Side-chain substitutions in a nanobody directed at a Methanobrevibacter arboriphilus protein

The starting design was a 115-residue nanobody that lay across the strands and adjoining loops of its target, the dinitrogenase iron-molybdenum cofactor biosynthesis domain-containing protein of Methanobrevibacter arboriphilus. All structures and all gains, losses and neutral effects described here were computed, not measured.

Target sequence: MSYRIAVTSDDGEYVNQHFGQATHFLLFEVEDDGNYEYLGSVKNNPTCNSDEKNKSEQAIALIDDVSILITQNLGKKPLEICIEKGIKPIISYKAIDDALDQAISDYNQ

Starting nanobody: QVQLQESGGGLVQPGGSLRLSCAASGSVSDIILTGWYRQPPGKQREWVATIFSSGTIYYADSVKGRFAISRDNAKNTVYLQMNDLKPEDTAVYYCNANTATTESWGQGTQVTVSS

Predicted structure:
């Protein structure tokens, strides 16, 4: 019944990273009552510049257990991977609390 | 590179207090977040608290209201103030700092809460 949300952010306050440049995923567990708890961060290391293939696949593999990805922007390739894995992408620039509240409200519908 | 040195662990009675310190050196201006983790005896490491360079703070539910994370930018040091300590808080406490490209861990400091 619970599910997870990943947010691309490096300040812990706003959805402030584009997926393609994201260095961190902040993870949240959403409980049955709609309350959420921060679980910590997962570092995304885009240092594989010599391995230019599968960057999107590698990044999404770090969060493949989430139901929702909230990010500032998502390109066509990572969008296709999210659809494949059943991850709902949400585009936002909002404060994380506001973005989470909206996403949780929509998910329960 | 960022190097981390933890201090402040020790033996304390239940209900007591300790303050852990995590002193950072090296590329400290690159730090985005600093977190505290703990590993209780015979258990996996678990997240405790995180402070972002923005000042935003998160706590694990198990320590909310008892622990406080803070940062002294002049000393490049992050603190974990632990109050109302319980035997369940017994663990090796680790600090962790992230930049955009690197992750660094301290060596750990033992906290033992026992009568």
């Amino acid at each position: 019944m619970s599910y997870r949300i990943a947010v691309t952010s490096d300040d812990g306050e706003y959805v402030n990273q584009h997926f393609g440049q994201a260095t961190h995923f902040l993870l949240f567990e959403v409980e049955d009552d709609g309350n959420y708890e921060y679980l910590g961060s997962v570092k995304n290391n885009p240092t594989c510049n010599s391995d230019e293939k599968n960057k999107s696949e590698q990044a999404i593999a770090l969060i493949d257990d989430v139901s929702i990805l909230i990010t500032q922007n998502l390109g066509k390739k990572p969008l296709e991977i999210c659809i494949e894995k059943g991850i709902k992408p949400i585009i936002s620039y909002k404060a994380i609390d506001d973005a989470l509240d909206q996403a949780i409200s929509d998910y329960n519908q | 590179q960022v190097q981390l040195q933890e201090s402040g662990g020790g033996l304390v009675q239940p209900g007591g207090s300790l303050r852990l310190s995590c002193a950072a050196s090296g590329s400290v201006s690159d730090i985005i977040l600093t977190g505290w983790y703990r590993q209780p005896p015979g258990k996996q490491r678990e997240w405790v608290a995180t402070i972002f360079s923005s000042g935003t703070i998160y706590y694990a539910d198990s320590v909310k209201g008892r622990f406080a994370i803070s940062r002294d930018n002049a000393k490049n040091t992050v603190y974990l103030q632990m109050n109302d300590l319980k035997p369940e808080d017994t663990a090796v406490y680790y600090c962790n700092a992230n930049t955009a490209t690197t992750e660094s861990w301290g060596q750990g400091t033992q906290v033992t809460v026992s009568s």

Numbering runs sequentially along each chain and follows no antibody scheme. In CDR2, F52 packed on target D10, D11, G12 and L26, while S54 and T56 hydrogen-bonded to the backbone of target D11. Y58 bonded to the backbone of target G12 and packed on G12, F28 and Y38. Framework W47 covered target Y38, L39 and G40, and D61 lay against the like-charged target E37. In CDR1, I32 rested on target D10. In CDR3, N98 hydrogen-bonded to target H24, and the backbone of A100 to target K43. A script chose the substitutions, and each variant was built on and compared with the best design so far, the incumbent.

Judged against the starting design, T50I/F52N/T56Y conferred diminished predicted binding. T50 had only grazed target Y38, but F52 had covered the target's D10–G12 loop and T56 had bonded to it. The variant had no reliable pose. Replacing the phenyl ring with a small polar amide was a plausible cause, though the three CDR2 changes could not be separated.

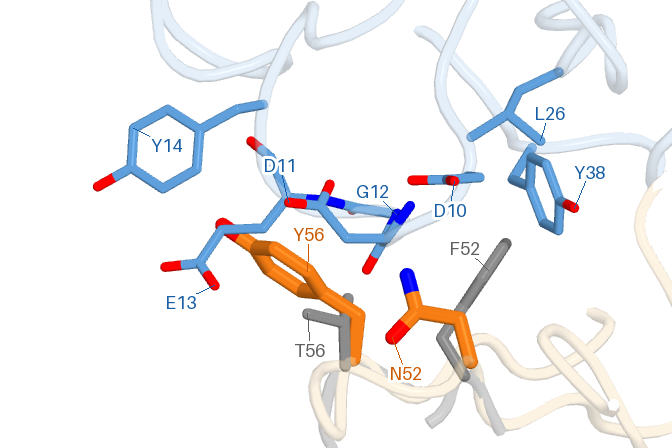
F52N and T56Y laid onto the earlier pose near target D10, D11, G12 and L26, with old side chains gray, new ones orange and target residues blue. In every panel, a dashed line is a polar contact in that particular model; only those that persist from model to model count as bonds in the text.

What T102S did to predicted binding was essentially nothing. Threonine and serine at this CDR3 position both just brushed target K43, so the lost methyl group appeared to contribute little.

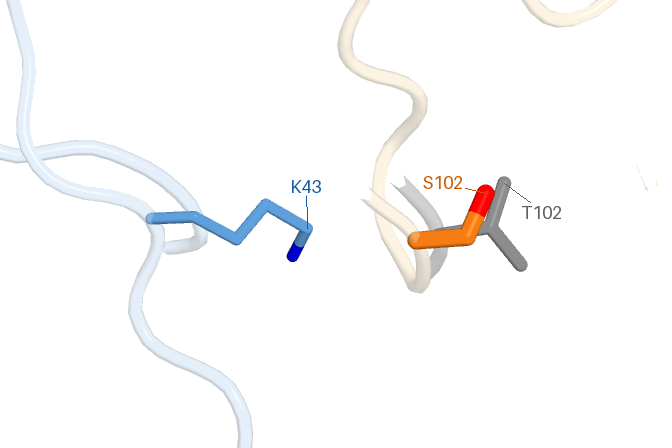
T102S beside target K43.

Our model estimated that S53A did not change binding. Although it sat between two contacting CDR2 residues, neither serine nor alanine engaged the target steadily. The starting design remained the incumbent.

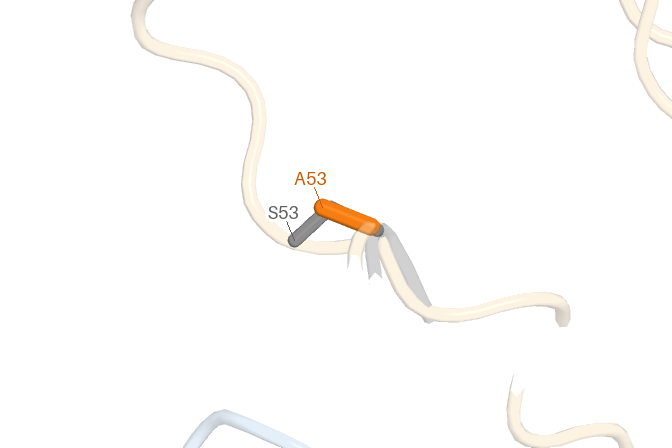
S53A, with no target residue close enough to be drawn.

For this binder, I32Y/T56R/T102Y was predicted to hinder binding. Larger side chains replaced I32 on target D10, T56 at target D11 and G12, and T102 near target K43. Crowding may have resulted, but the complex was too uncertain to locate it.

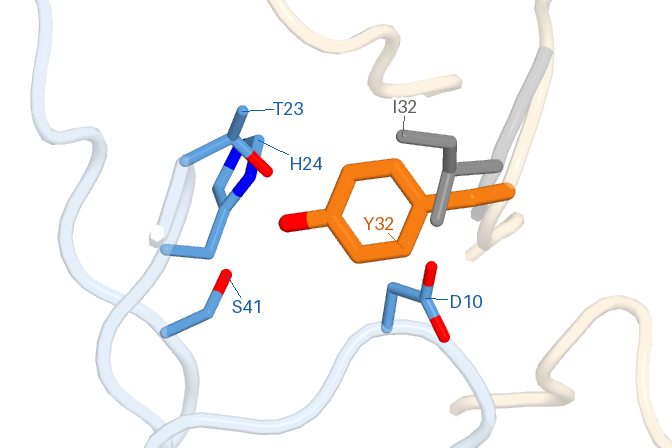
I32Y near target D10, T23, H24 and S41.

When F52W was made, predicted binding went down. This single substitution kept an aromatic ring yet left no dependable pose, suggesting that the surface formed by target D10, D11, G12 and L26 suited the dimensions of phenylalanine better than those of the larger indole.

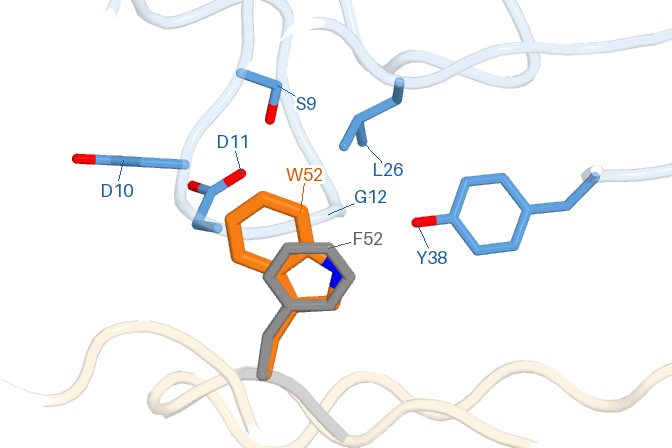
F52W laid onto the earlier pose, near target D10, D11, G12 and L26.

The L33Q/T56R variant was annotated as neutral for predicted affinity. In CDR1, L33 had scarcely reached target H24 and S41, whereas Q33 hydrogen-bonded to S41. R56 gave up the bond to target D11, stayed on G12 and formed a salt bridge with target D97. Elsewhere, Y58 lost its packing on target G12 and N98 its bond to target H24. The gains and losses apparently cancelled, and the incumbent stood. Arginine at 56 could evidently be accommodated, at least alongside Q33.

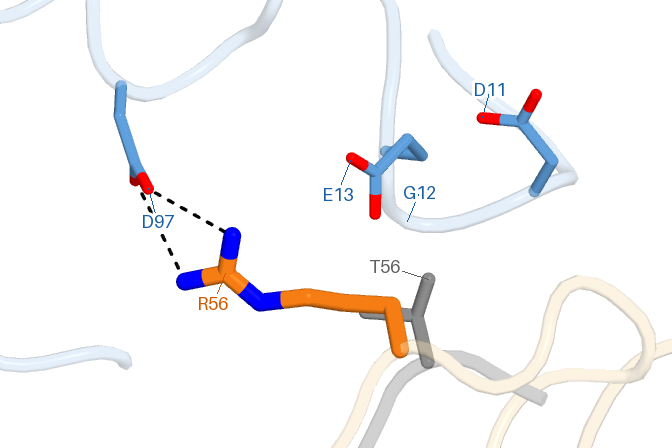
T56R with target D11, G12, E13 and D97.

Judged against the incumbent, I32L/L33F/T102S conferred improved predicted binding. L32 packed on target D10 as isoleucine had, and S102 remained marginal. F33 packed on target H24 and S41, turning a glancing contact into a substantial one, although Y58 lost its packing on target G12. A flat ring against histidine offered a reasonable explanation, but its effect was not separated from that of L32. All three substitutions were carried forward.

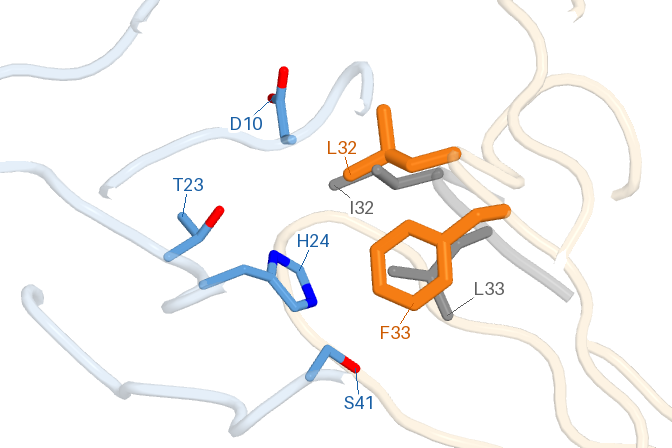
I32L and L33F with target D10, T23, H24 and S41.

What Y58L/T99I did to predicted binding was to reduce it sharply, leaving no trustworthy pose. Leucine could reproduce neither the hydrogen bond of Y58 to the target G12 backbone nor its aromatic packing on target F28 and Y38. T99 in CDR3 had only skimmed target H24 and K43, making position 58 the likelier, though unproven, cause.

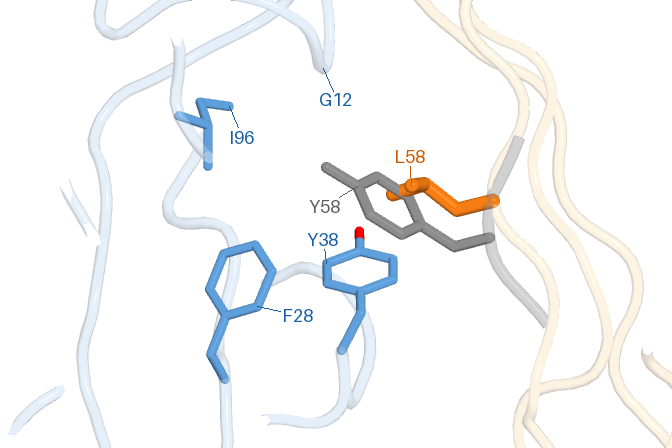
Y58L among target G12, F28, Y38 and I96.

Our model estimated that T99V/A100I greatly diminished binding. T99 had been peripheral, and A100 had bonded to target K43 through its backbone, which isoleucine could in principle also do. The variant could not be placed with confidence. Added bulk or loss of the threonine hydroxyl may have disturbed the shape of CDR3.

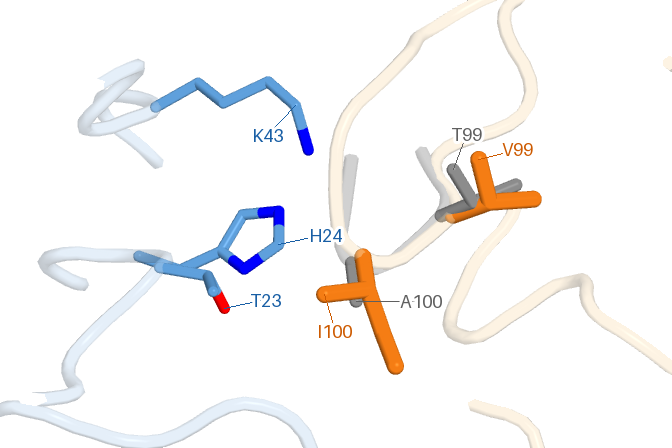
T99V and A100I near target T23, H24 and K43.

For this binder, T101A was predicted to help binding. T101 in CDR3 had lightly touched target K43 and N45, and alanine kept only the slight contact with K43. The contacts did not explain the gain. This variant became the incumbent.

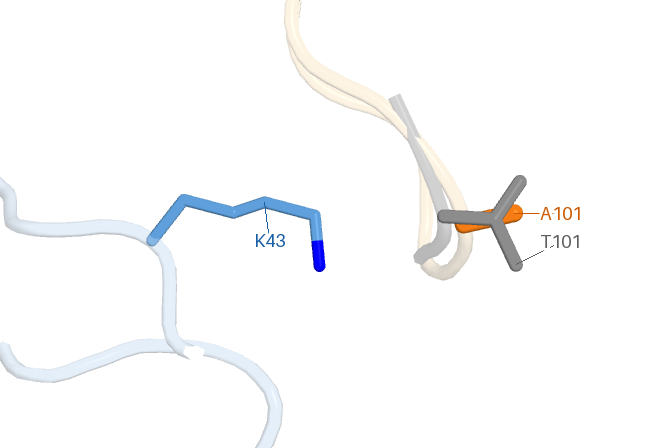
T101A beside target K43.

When Y58H/N98D/A100S was made, predicted binding fell steeply and the pose became unreliable. Histidine offered a shorter reach than tyrosine toward target G12. Aspartate placed a charge where N98 had bonded to and packed on target H24, and serine added a hydroxyl near target K43. Any of these could have contributed.

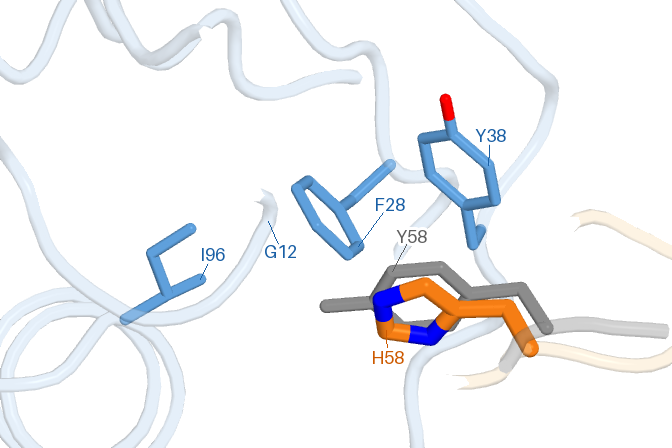
Y58H among target G12, F28, Y38 and I96.

The T56V variant was annotated as enhancing predicted affinity. In the incumbent, T56 packed on target G12 but no longer bonded to D11. Valine, similar in shape, packed on both target G12 and E13. Exchanging a hydroxyl that lacked a target partner for a methyl group probably improved the fit at little cost. V56 was retained.

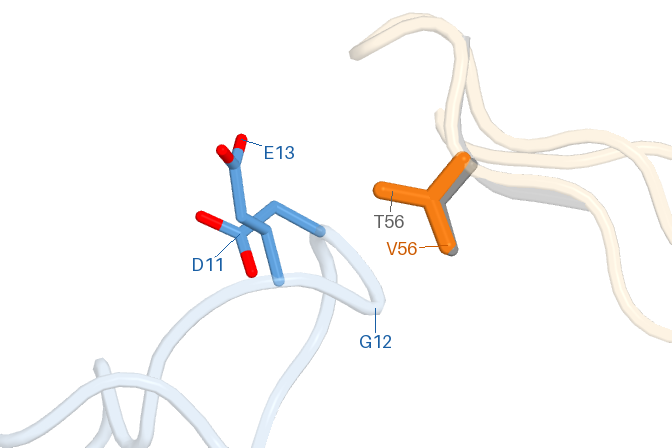
T56V with target D11, G12 and E13.

Judged against the incumbent, F52I/Y58Q conferred greatly diminished predicted binding. The pair removed both CDR2 rings, one from the target's D10–G12 loop and L26 and the other from its F28 and Y38. No credible pose emerged, suggesting that aliphatic bulk and a polar amide could not jointly stand in for these flat surfaces.

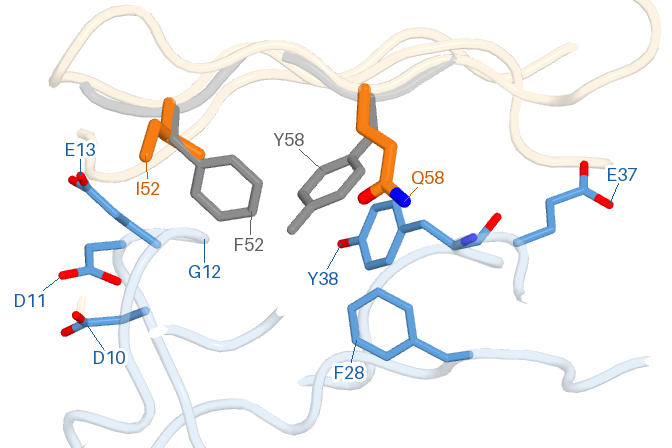
F52I and Y58Q laid onto the earlier pose, near target D10, D11, G12, F28 and Y38.

What F33T/T99S/A100E did to predicted binding was to lower it severely. Threonine removed the ring from target H24 and S41, and serine shortened a marginal residue. Glutamate might have been expected to complement target K43, but the earlier bond there came from the backbone of A100. With the pose unresolved, individual effects remained unknown.

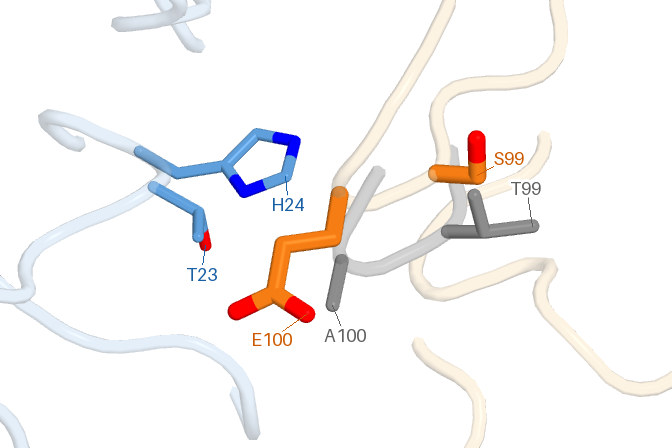
T99S and A100E near target T23 and H24.

Our model estimated that Y58T/N98P/S102G strongly diminished binding, and it found no convincing arrangement. Threonine was probably too short to fill the place of Y58 on target F28 and Y38. Proline lacked the amide that had bonded to target H24 and would constrain CDR3, while glycine would loosen it near target K43.

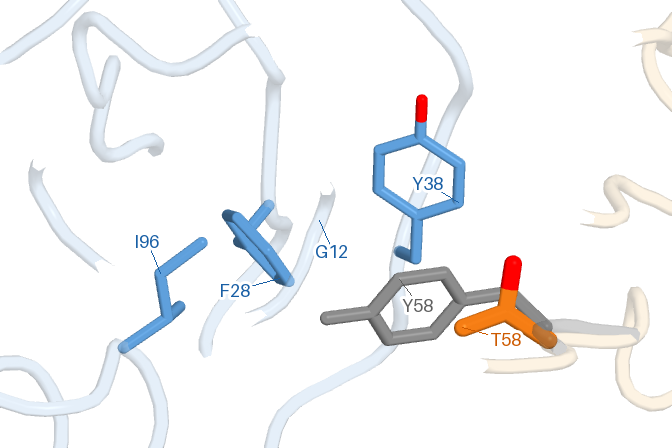
Y58T laid onto the earlier pose, near target G12, F28, Y38 and I96.

For this binder, F52P was predicted to hinder binding severely. Proline removed the ring from target D10, D11, G12 and L26 and may also have distorted CDR2. The pose was again uncertain, as with asparagine, tryptophan and isoleucine here, consistent with a site closely matched to phenylalanine.

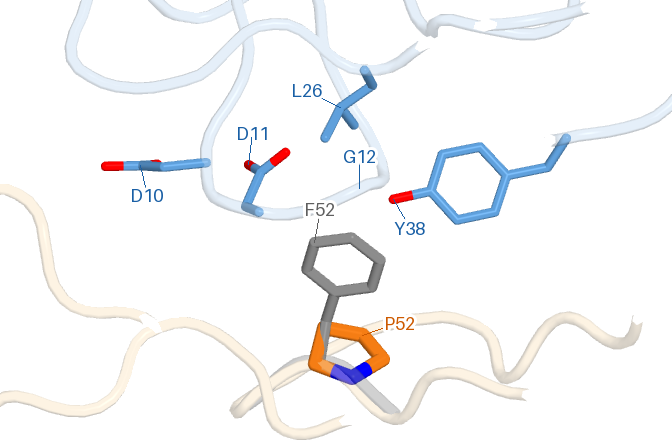
F52P laid onto the earlier pose, near target D10, D11, G12 and L26.

When D30E/S54N was made, predicted binding went up. Neither acid at CDR1 position 30 made steady contact with the target. N54 kept the bond that serine had made to the target D11 backbone and added another to target E13. The longer amide was therefore the likelier source of the gain, although it was not tested alone. Both substitutions entered the incumbent.

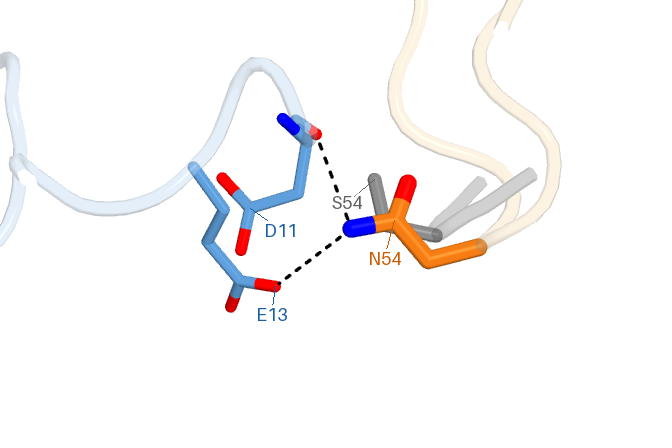
S54N with target D11 and E13.

The F33P variant was annotated as strongly reducing predicted affinity. It removed the ring from target H24 and S41 and gave no secure pose. Because leucine and glutamine had both supported a pose, the backbone constraint or short reach of proline probably mattered beyond the loss of aromatic packing.

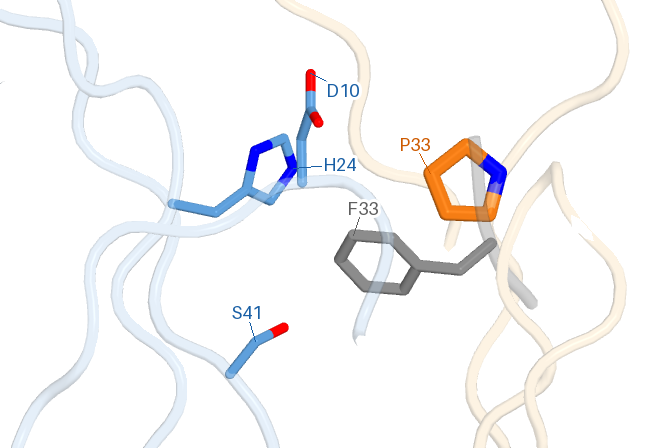
F33P near target D10, H24 and S41.

The best design overall carried D30E/I32L/L33F/S54N/T56V/T101A/T102S. It had a confidently modelled interface and was predicted to bind far better than the starting design.

Final nanobody: QVQLQESGGGLVQPGGSLRLSCAASGSVSEILFTGWYRQPPGKQREWVATIFSNGVIYYADSVKGRFAISRDNAKNTVYLQMNDLKPEDTAVYYCNANTAASESWGQGTQVTVSS

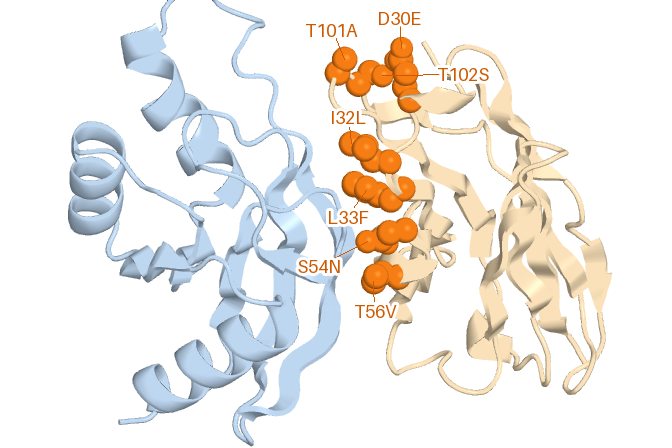
The final complex, with the target pale blue, the binder pale orange and side chains that differ from the start as orange spheres.

The predictions favored a binder that presented aromatic faces to this target: F52 on its D10–G12 loop and L26, Y58 on its F28 and Y38 with a bond to G12, and F33 on its H24 and S41. W47, never varied, covered the target's Y38–G40 stretch. Around these, the preferred residues were an aliphatic L32 on target D10, an amide at 54 bridging target D11 and E13, and a compact nonpolar V56 on target G12 and E13. In CDR3, the best design kept N98 on target H24 and small alanines at 100 and 101 beside target K43, while positions 53 and 102 tolerated modest trimming. The predictions argued most directly against replacing F52, even with another aromatic residue, and against proline at 33. Every variant altering Y58, N98, T99 or A100 also fared much worse, although those positions were only ever changed in combination.